# Mutations in a minibinder designed against the nitroimidazole reductase NimA

The target was NimA, a nitroimidazole reductase of the pyridoxamine 5'-phosphate oxidase superfamily. The site was a surface formed by strand edges, helices and the loops between them. The starting binder, 81 residues long, faced it mainly with a four-stranded sheet. All structures and binding outcomes described here were computed, and none was measured.

Target sequence: MKTKPSAAVERLAPEECWDLLAQTNVGRLAVLVDGHPDIFPVNYVLDGESIVFRTGAGTKFWSTLTTPCALESDGYRTFSGKAWSVVVRGQTHLILDRQERSDVDALGLDPWQPGTKDCYLRLTPNAVTGRRFKTKRPDLWGTPLERRPTGRLPLAPTPGVSAKHIKDGTTL

Starting binder sequence: SERVRRAIEKVLAIDPGLRYNSVFISGRYPGLVNIYFFYRDSPVVVHRRERDGRVTVSVYTFEMPEEEGERLRRRILEALR

Folding the sequences together gives this model.
Amino acid sequence: MKTKPSAAVERLAPEECWDLLAQTNVGRLAVLVDGHPDIFPVNYVLDGESIVFRTGAGTKFWSTLTTPCALESDGYRTFSGKAWSVVVRGQTHLILDRQERSDVDALGLDPWQPGTKDCYLRLTPNAVTGRRFKTKRPDLWGTPLERRPTGRLPLAPTPGVSAKHIKDGTTL
Amino acid sequence: SERVRRAIEKVLAIDPGLRYNSVFISGRYPGLVNIYFFYRDSPVVVHRRERDGRVTVSVYTFEMPEEEGERLRRRILEALR
């Protein structure tokens, strides 16, 4: 019998990775919290080759800003029998500019938890990788790691935001 | 980024309760910088954006009484002038 690598994992070009990410709006954000990996489900939208999402994670999450993070998303196409997985690595920053927040809202970014104030975050990538392969067990793909609510995070209250600024002439 | 380093030093000199956490410098948006601090246990962000040749610097405080936050934001903005 011949073992054929035709079921081998297909490595995806970056452009195709972004195309696949655009086909879903749920991912898993991996961060380091106090030296431990944590994973949070997030609802995201793409803004070009960046990822925008909202979170209500409280003070614990603030320490993860600017640390390396990764977002994974996956799916399955019943028509082709192929599963895929994409990982975007980079770091996040707060979206604080009022016009930038309005722009991302227009992209259809859904609140993770209705009625809860939350932070807007952008993941700026420094790497994207993806895989695709044929599978005989499509029921094993796209399954969440935990029993889930319908795309919502059970989060602590969102911090309050207050802003002041001065136009032109600052040293920064 | 020497501009950012100088800004961090100026902010830290204001009050011993301020500590530096981290900085994000955007490659996507020109002149966009977020400098993250804590004032005691409360987050503080200094946000710089450049648009149409104009620079704005904004300060955000979180989890802080409004009057305390207003005073801190004003002190930070003055120090960055």

Each mutant was made from the best design so far and compared with it.

## His47→Asn

Binder His47, in strand 3, packed against target Leu96. Once it became Asn, the predicted interaction was about as strong as before, and the starting design was retained. Asn47 only grazed target Leu96 and Asp97, and binder Arg51 lost its salt bridge to Asp97. Neither the ring nor that bridge seemed essential.

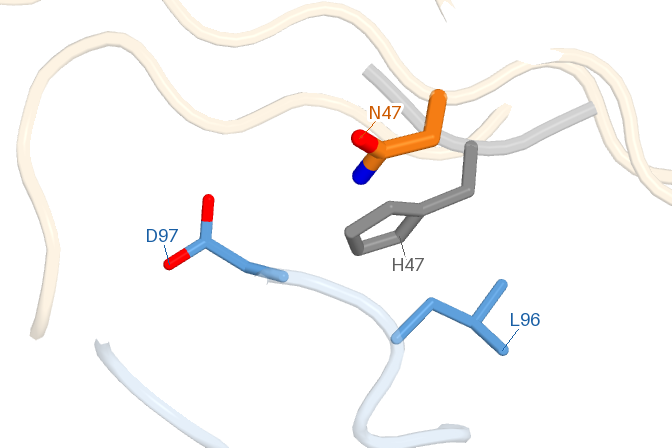
His47→Asn beside target Leu96 and Asp97, with the old side chain gray, the new one orange and target residues blue. Only one of the repeated predictions is pictured each time, with dashes for its possible hydrogen bonds; the text counts only contacts that most of the models share.

## Arg73→Lys

Binder Arg73, in helix 2, rested on Ser162 in the target's C-terminal tail. The predicted effect of Lys was stronger binding, and the mutation was carried forward. Lys73 kept the positive charge but had no lasting target contact. The binder shifted, and its Arg48 left target Leu172. These lost contacts did not explain the gain.

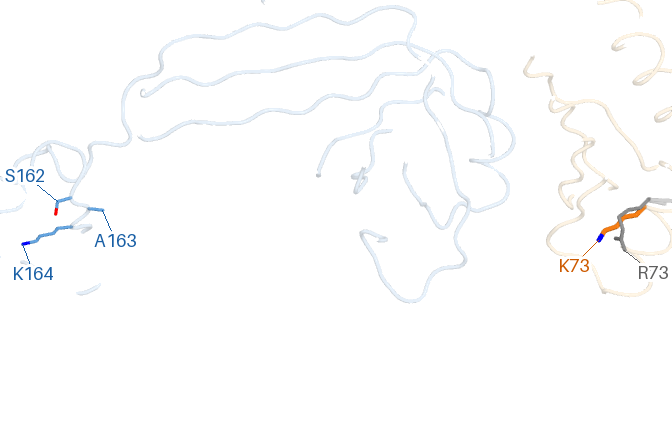
Arg73→Lys with target Ser162, Ala163 and Lys164.

## Gly27→Pro and His47→Glu

Binder Gly27, in a loop, had no regular target contact, while His47 lay against target Leu96. The computed consequence of the pair was strengthened binding, and both mutations were kept. Pro27 packed on target Thr124, Glu47 sat near the like-charged target Asp97, and binder Asn34 and Tyr60 lost hydrogen bonds to the target backbone. Proline may have stiffened the loop while adding nonpolar contact, but neither mutation could be credited separately.

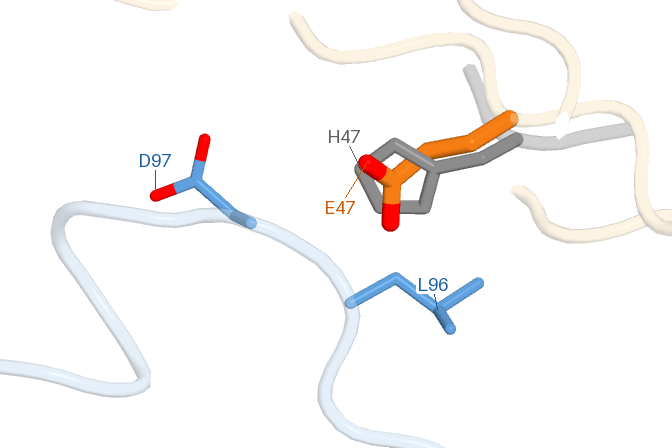
His47→Glu with target Leu96 and Asp97.

## Tyr60→Trp

Binder Tyr60, in strand 4, packed on target Leu96. In the model, Trp appeared to leave the binder no better or worse at binding, so Tyr stayed. Trp60 met the same leucine, as did binder Glu47. Either aromatic ring apparently covered it adequately.

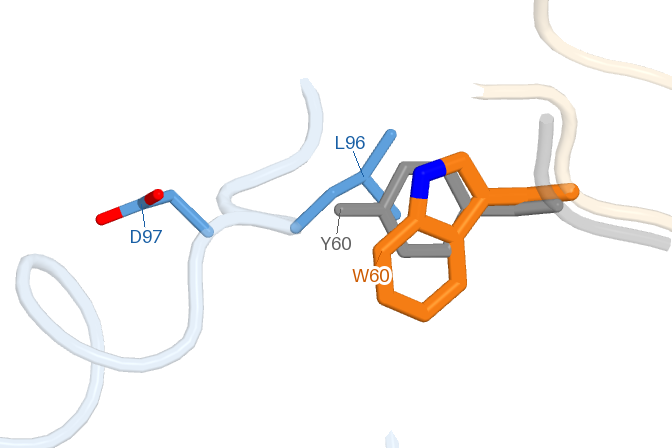
Tyr60→Trp with target Leu96 and Asp97.

## Phe62→Asn

Binder Phe62, in strand 4, lay against target Trp62. With Asn in its place, the predicted interaction was severely undermined, and the mutant was dropped. Residue 62 now made a backbone hydrogen bond with target Lys117. Binder Tyr29 and Asn34 also gained hydrogen bonds, and Val45 replaced Tyr36 in packing on target Leu94. The new polar contacts probably could not make up for removing an aromatic partner from the tryptophan.

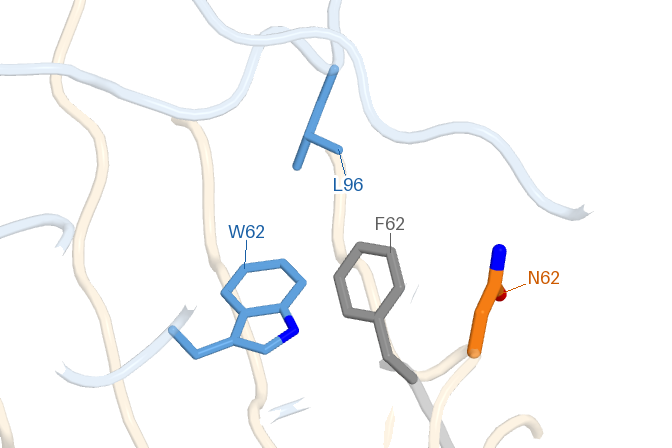
Phe62→Asn with target Trp62 and Leu96.

## Pro43→Ala

Binder Pro43, in strand 3, also touched target Trp62. The expected effect of Ala was weaker binding, so Pro was retained. Ala43 still reached the tryptophan, but binder Arg28 lost its hydrogen bond to the backbone of target Asp47. The proline ring may have supplied a closer fit or a useful backbone restraint.

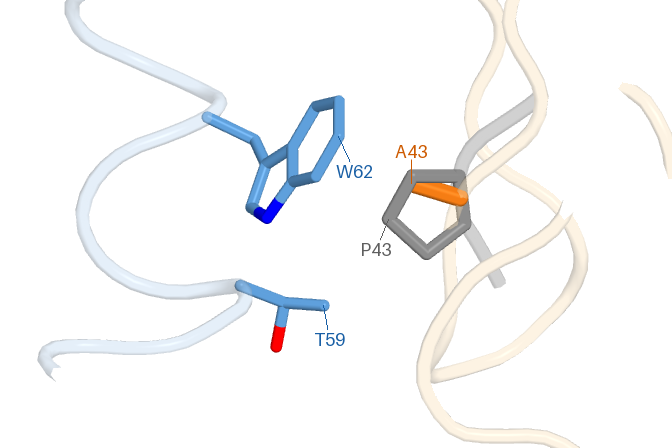
Pro43→Ala with target Thr59 and Trp62.

## Tyr39→Gly

Binder Tyr39 sat in the loop after strand 2, without a persistent target contact. The modelled consequence of Gly was strengthened binding, and this mutant became the best design so far. Gly39 made no steady contact either, but the binder moved and its Phe62 gained packing on target Leu94. A smaller, more flexible residue may have let the sheet settle differently.

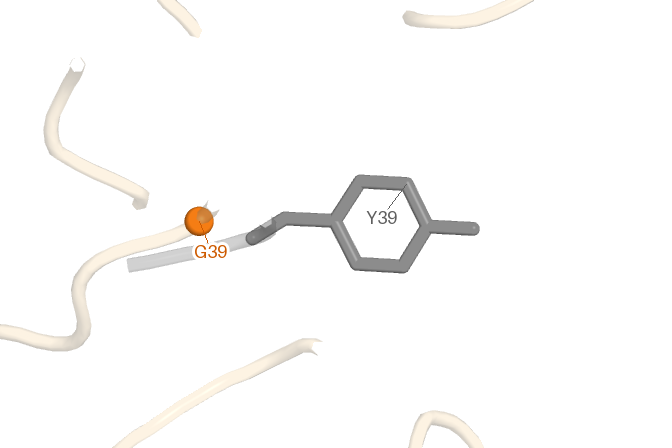
Tyr39→Gly, with the old binder laid onto the new pose and no target residue near enough to draw.

## Pro43→Phe and Glu63→Leu

Binder Pro43 and Glu63, the latter in the loop after strand 4, both packed on target Trp62, and Glu63 also hydrogen-bonded to it. In the model, Phe and Leu together left the binder far worse at binding, and both were discarded. Phe43 touched target Trp62, Leu65 and Leu94, Leu63 lay on target Ala57, and binder Glu47 was no longer close to target Asp97. Crowding by Phe or loss of the glutamate's hydrogen bond could have been responsible; the two were not separated.

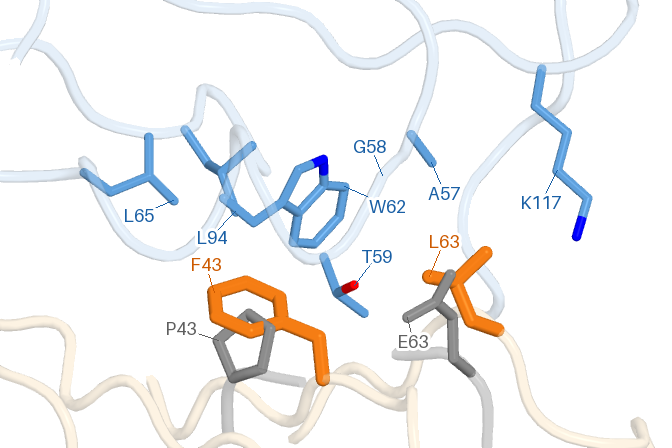
Pro43→Phe and Glu63→Leu amid target residues including Ala57, Trp62, Leu65 and Leu94.

## Asn34→Gln

Binder Asn34, in strand 2, by now only brushed target Leu96. Once it became Gln, the predicted interaction was strengthened, and the mutation was adopted. Gln34 hydrogen-bonded to the backbone of target Leu94, as Asn34 had in the starting design. The extra methylene probably brought the amide back within reach.

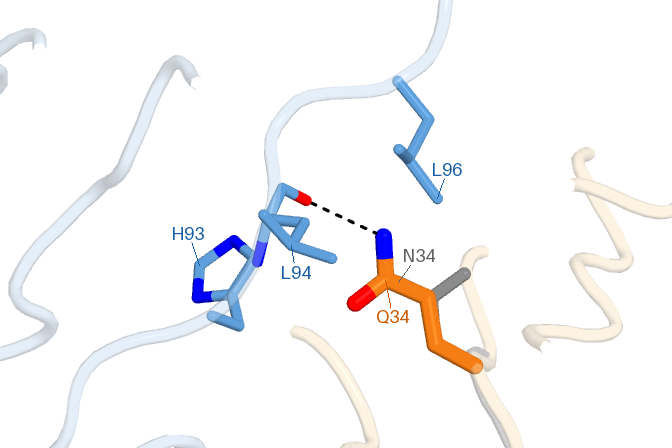
Asn34→Gln with target His93, Leu94 and Leu96.

## Tyr36→Ser

Binder Tyr36, in strand 2, packed on target Leu65, Thr66 and Leu94 and hydrogen-bonded to the Leu94 backbone. The predicted effect of Ser was much weaker binding, so Tyr stayed. Ser36 scarcely reached Leu65, and the binder shifted, bringing its Val23 and Phe24 to target Gln91. Serine kept a hydroxyl but presumably lacked both the length to place it and the ring to fill the space.

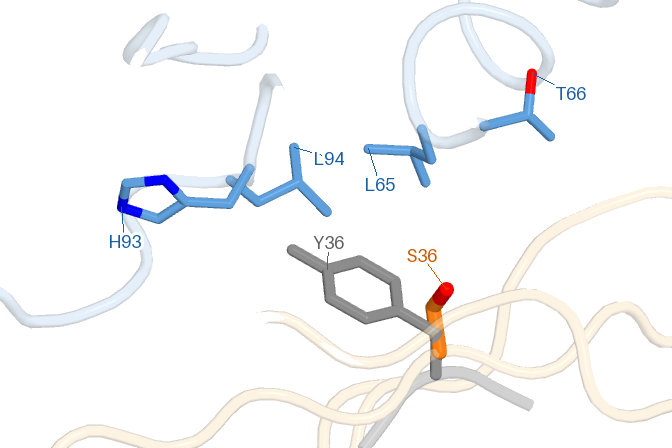
Tyr36→Ser with target Leu65, Thr66, His93 and Leu94.

## Phe24→Pro

Binder Phe24, in strand 1, rested on target His93 and Thr124. The computed consequence of Pro was weakened binding, and the mutant was set aside. Pro24 had no stable target contact. Binder Tyr29 and Tyr36 gained packing on target Arg122 and His93, respectively, while Arg28 lost its hydrogen bond to the target backbone. Proline removed the aromatic surface and, lacking a backbone NH, may also have disturbed the strand.

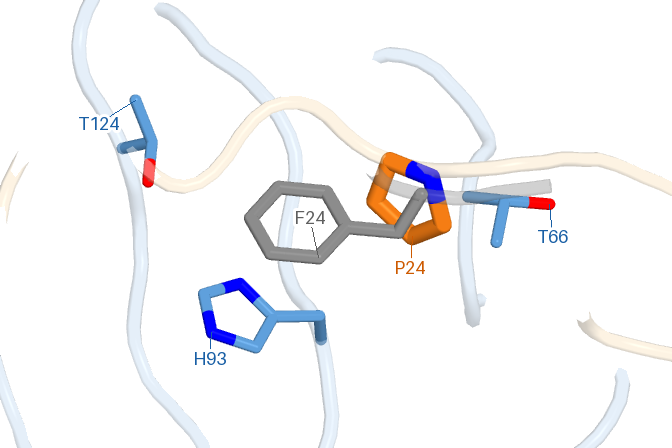
Phe24→Pro with target Thr66, His93 and Thr124.

## Ser22→Ile

Binder Ser22, in strand 1, touched and hydrogen-bonded to target Thr66. In the model, Ile left binding about the same, and Ser was retained. Ile22 packed on Thr66 without the hydrogen bond, binder Tyr36 reached target His93, and binder Phe38 left target Trp62. Threonine offers both a hydroxyl and a methyl, which may explain why either partner served.

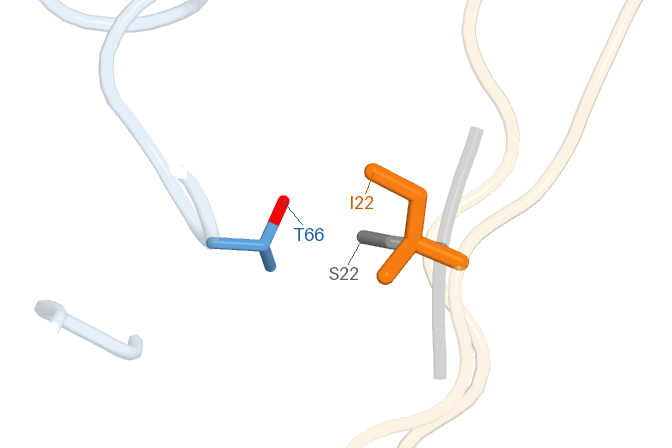
Ser22→Ile with target Thr66, the old binder laid onto the new pose.

## Phe38→Glu and Glu63→Arg

Binder Phe38, in strand 2, packed on target Trp62, which Glu63 also touched and hydrogen-bonded. Once both mutations were made, the predicted interaction was severely undermined, and neither was kept. The binder could not be placed reliably, so no new contacts could be assigned. Adding one charge and reversing another beside the tryptophan may have been disruptive, but the share of each was unknown.

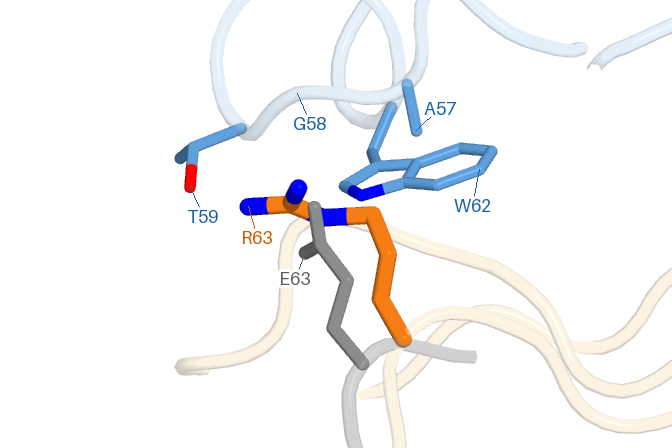
Glu63→Arg with target Ala57, Gly58, Thr59 and Trp62, the mutant laid onto the earlier design's pose.

## Arg28→Met

Binder Arg28, in a loop, formed a salt bridge and a hydrogen bond with target Asp47, the latter to its backbone. It also packed on Asp47 and on the like-charged target Arg122. The expected effect of Met was that binding became neither stronger nor weaker, so Arg stayed. Met28 kept only the packing on both residues. Relief of repulsion from Arg122 may have offset the lost polar bonds.

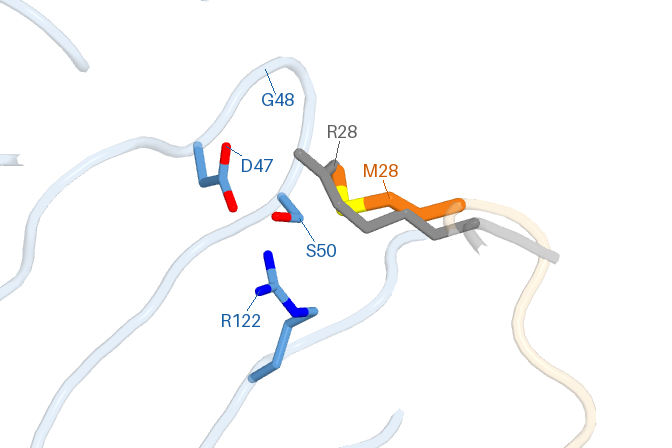
Arg28→Met with target Asp47, Gly48, Ser50 and Arg122.

## Gln34→Leu

Binder Gln34 hydrogen-bonded to the backbone of target Leu94. The modelled consequence of Leu was weakened binding, and Gln was retained. Leu34 packed on target His93 instead. The binder shifted, its Ser22 and Tyr36 left target Thr66, and its Asn21 moved onto that residue. As with Asn earlier, a side chain that missed the Leu94 backbone did less well, suggesting that this bond helped position the sheet.

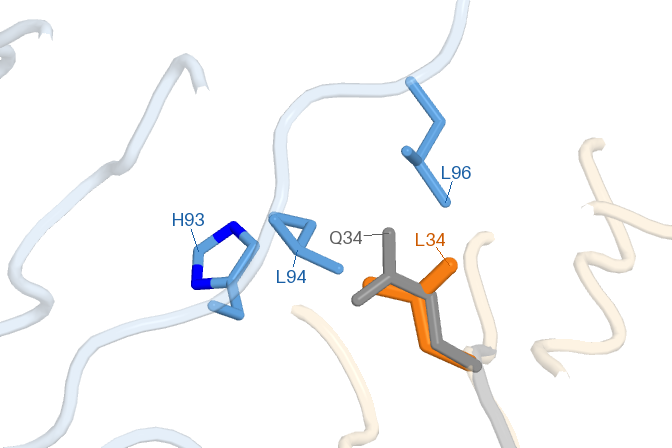
Gln34→Leu with target His93, Leu94 and Leu96.

## Phe38→Ser

Binder Phe38 lay against target Trp62. In the model, Ser appeared to leave the binder no better or worse at binding, and the mutation was not adopted. Ser38 had no regular target contact, so this ring seemed dispensable. The earlier loss with Phe38→Glu and Glu63→Arg therefore more likely arose from one or both new residues, or from removing Glu63.

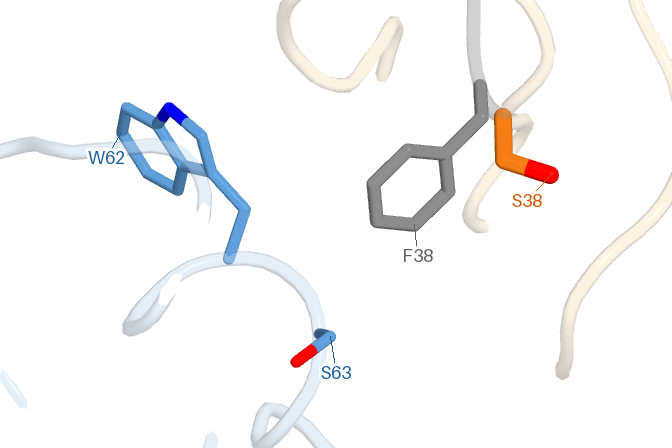
Phe38→Ser with target Trp62 and Ser63.

## The final design and what the target favored

The best design overall carried Gly27→Pro, Asn34→Gln, Tyr39→Gly, His47→Glu and Arg73→Lys. It was predicted to bind far better than the starting design, with a confidently modelled interface that no longer included the target's C-terminal tail.

Final binder sequence: SERVRRAIEKVLAIDPGLRYNSVFISPRYPGLVQIYFFGRDSPVVVERRERDGRVTVSVYTFEMPEEEGERLKRRILEALR

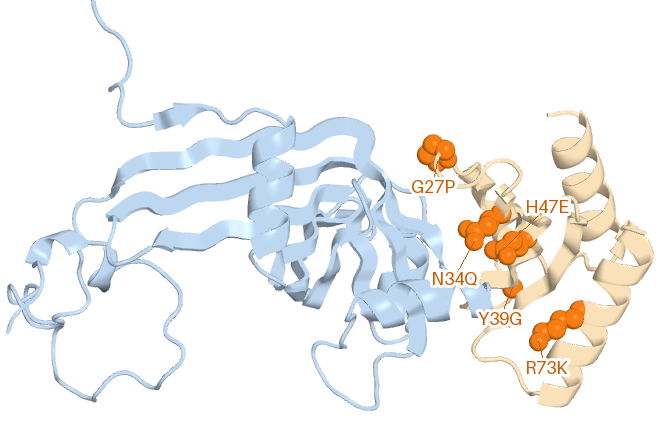
The final complex, with the target pale blue, the binder pale orange and side chains that differ from the start shown as orange spheres.

The predictions favored an aromatic core with well-placed hydrogen bonds. Binder Tyr36 covered target Leu65, Thr66 and Leu94, and binder Phe62 covered target Trp62 and Leu94; small polar replacements at either position were very costly. Position 34 did best with an amide long enough to reach the target's Leu94 backbone. Phe was preferred to Pro at position 24, against target His93 and Thr124, and Pro to Ala at position 43, against target Trp62. Both mutants that replaced binder Glu63 fared far worse, although each carried a second mutation.

Other binder positions allowed more freedom: Ser or Ile at 22, Arg or Met at 28, Phe or Ser at 38, and Tyr or Trp at 60. Gly39 and Lys73 helped without steady target contacts, whereas Pro27 and Glu47 were supported only as a pair. Binder Arg49 and Arg51 formed salt bridges with target Asp97 but were never mutated. Overall, the predictions argued against shrinking the core aromatics, giving up hydrogen bonds to the Leu94 backbone, or remodelling the surroundings of target Trp62 with added bulk or charge.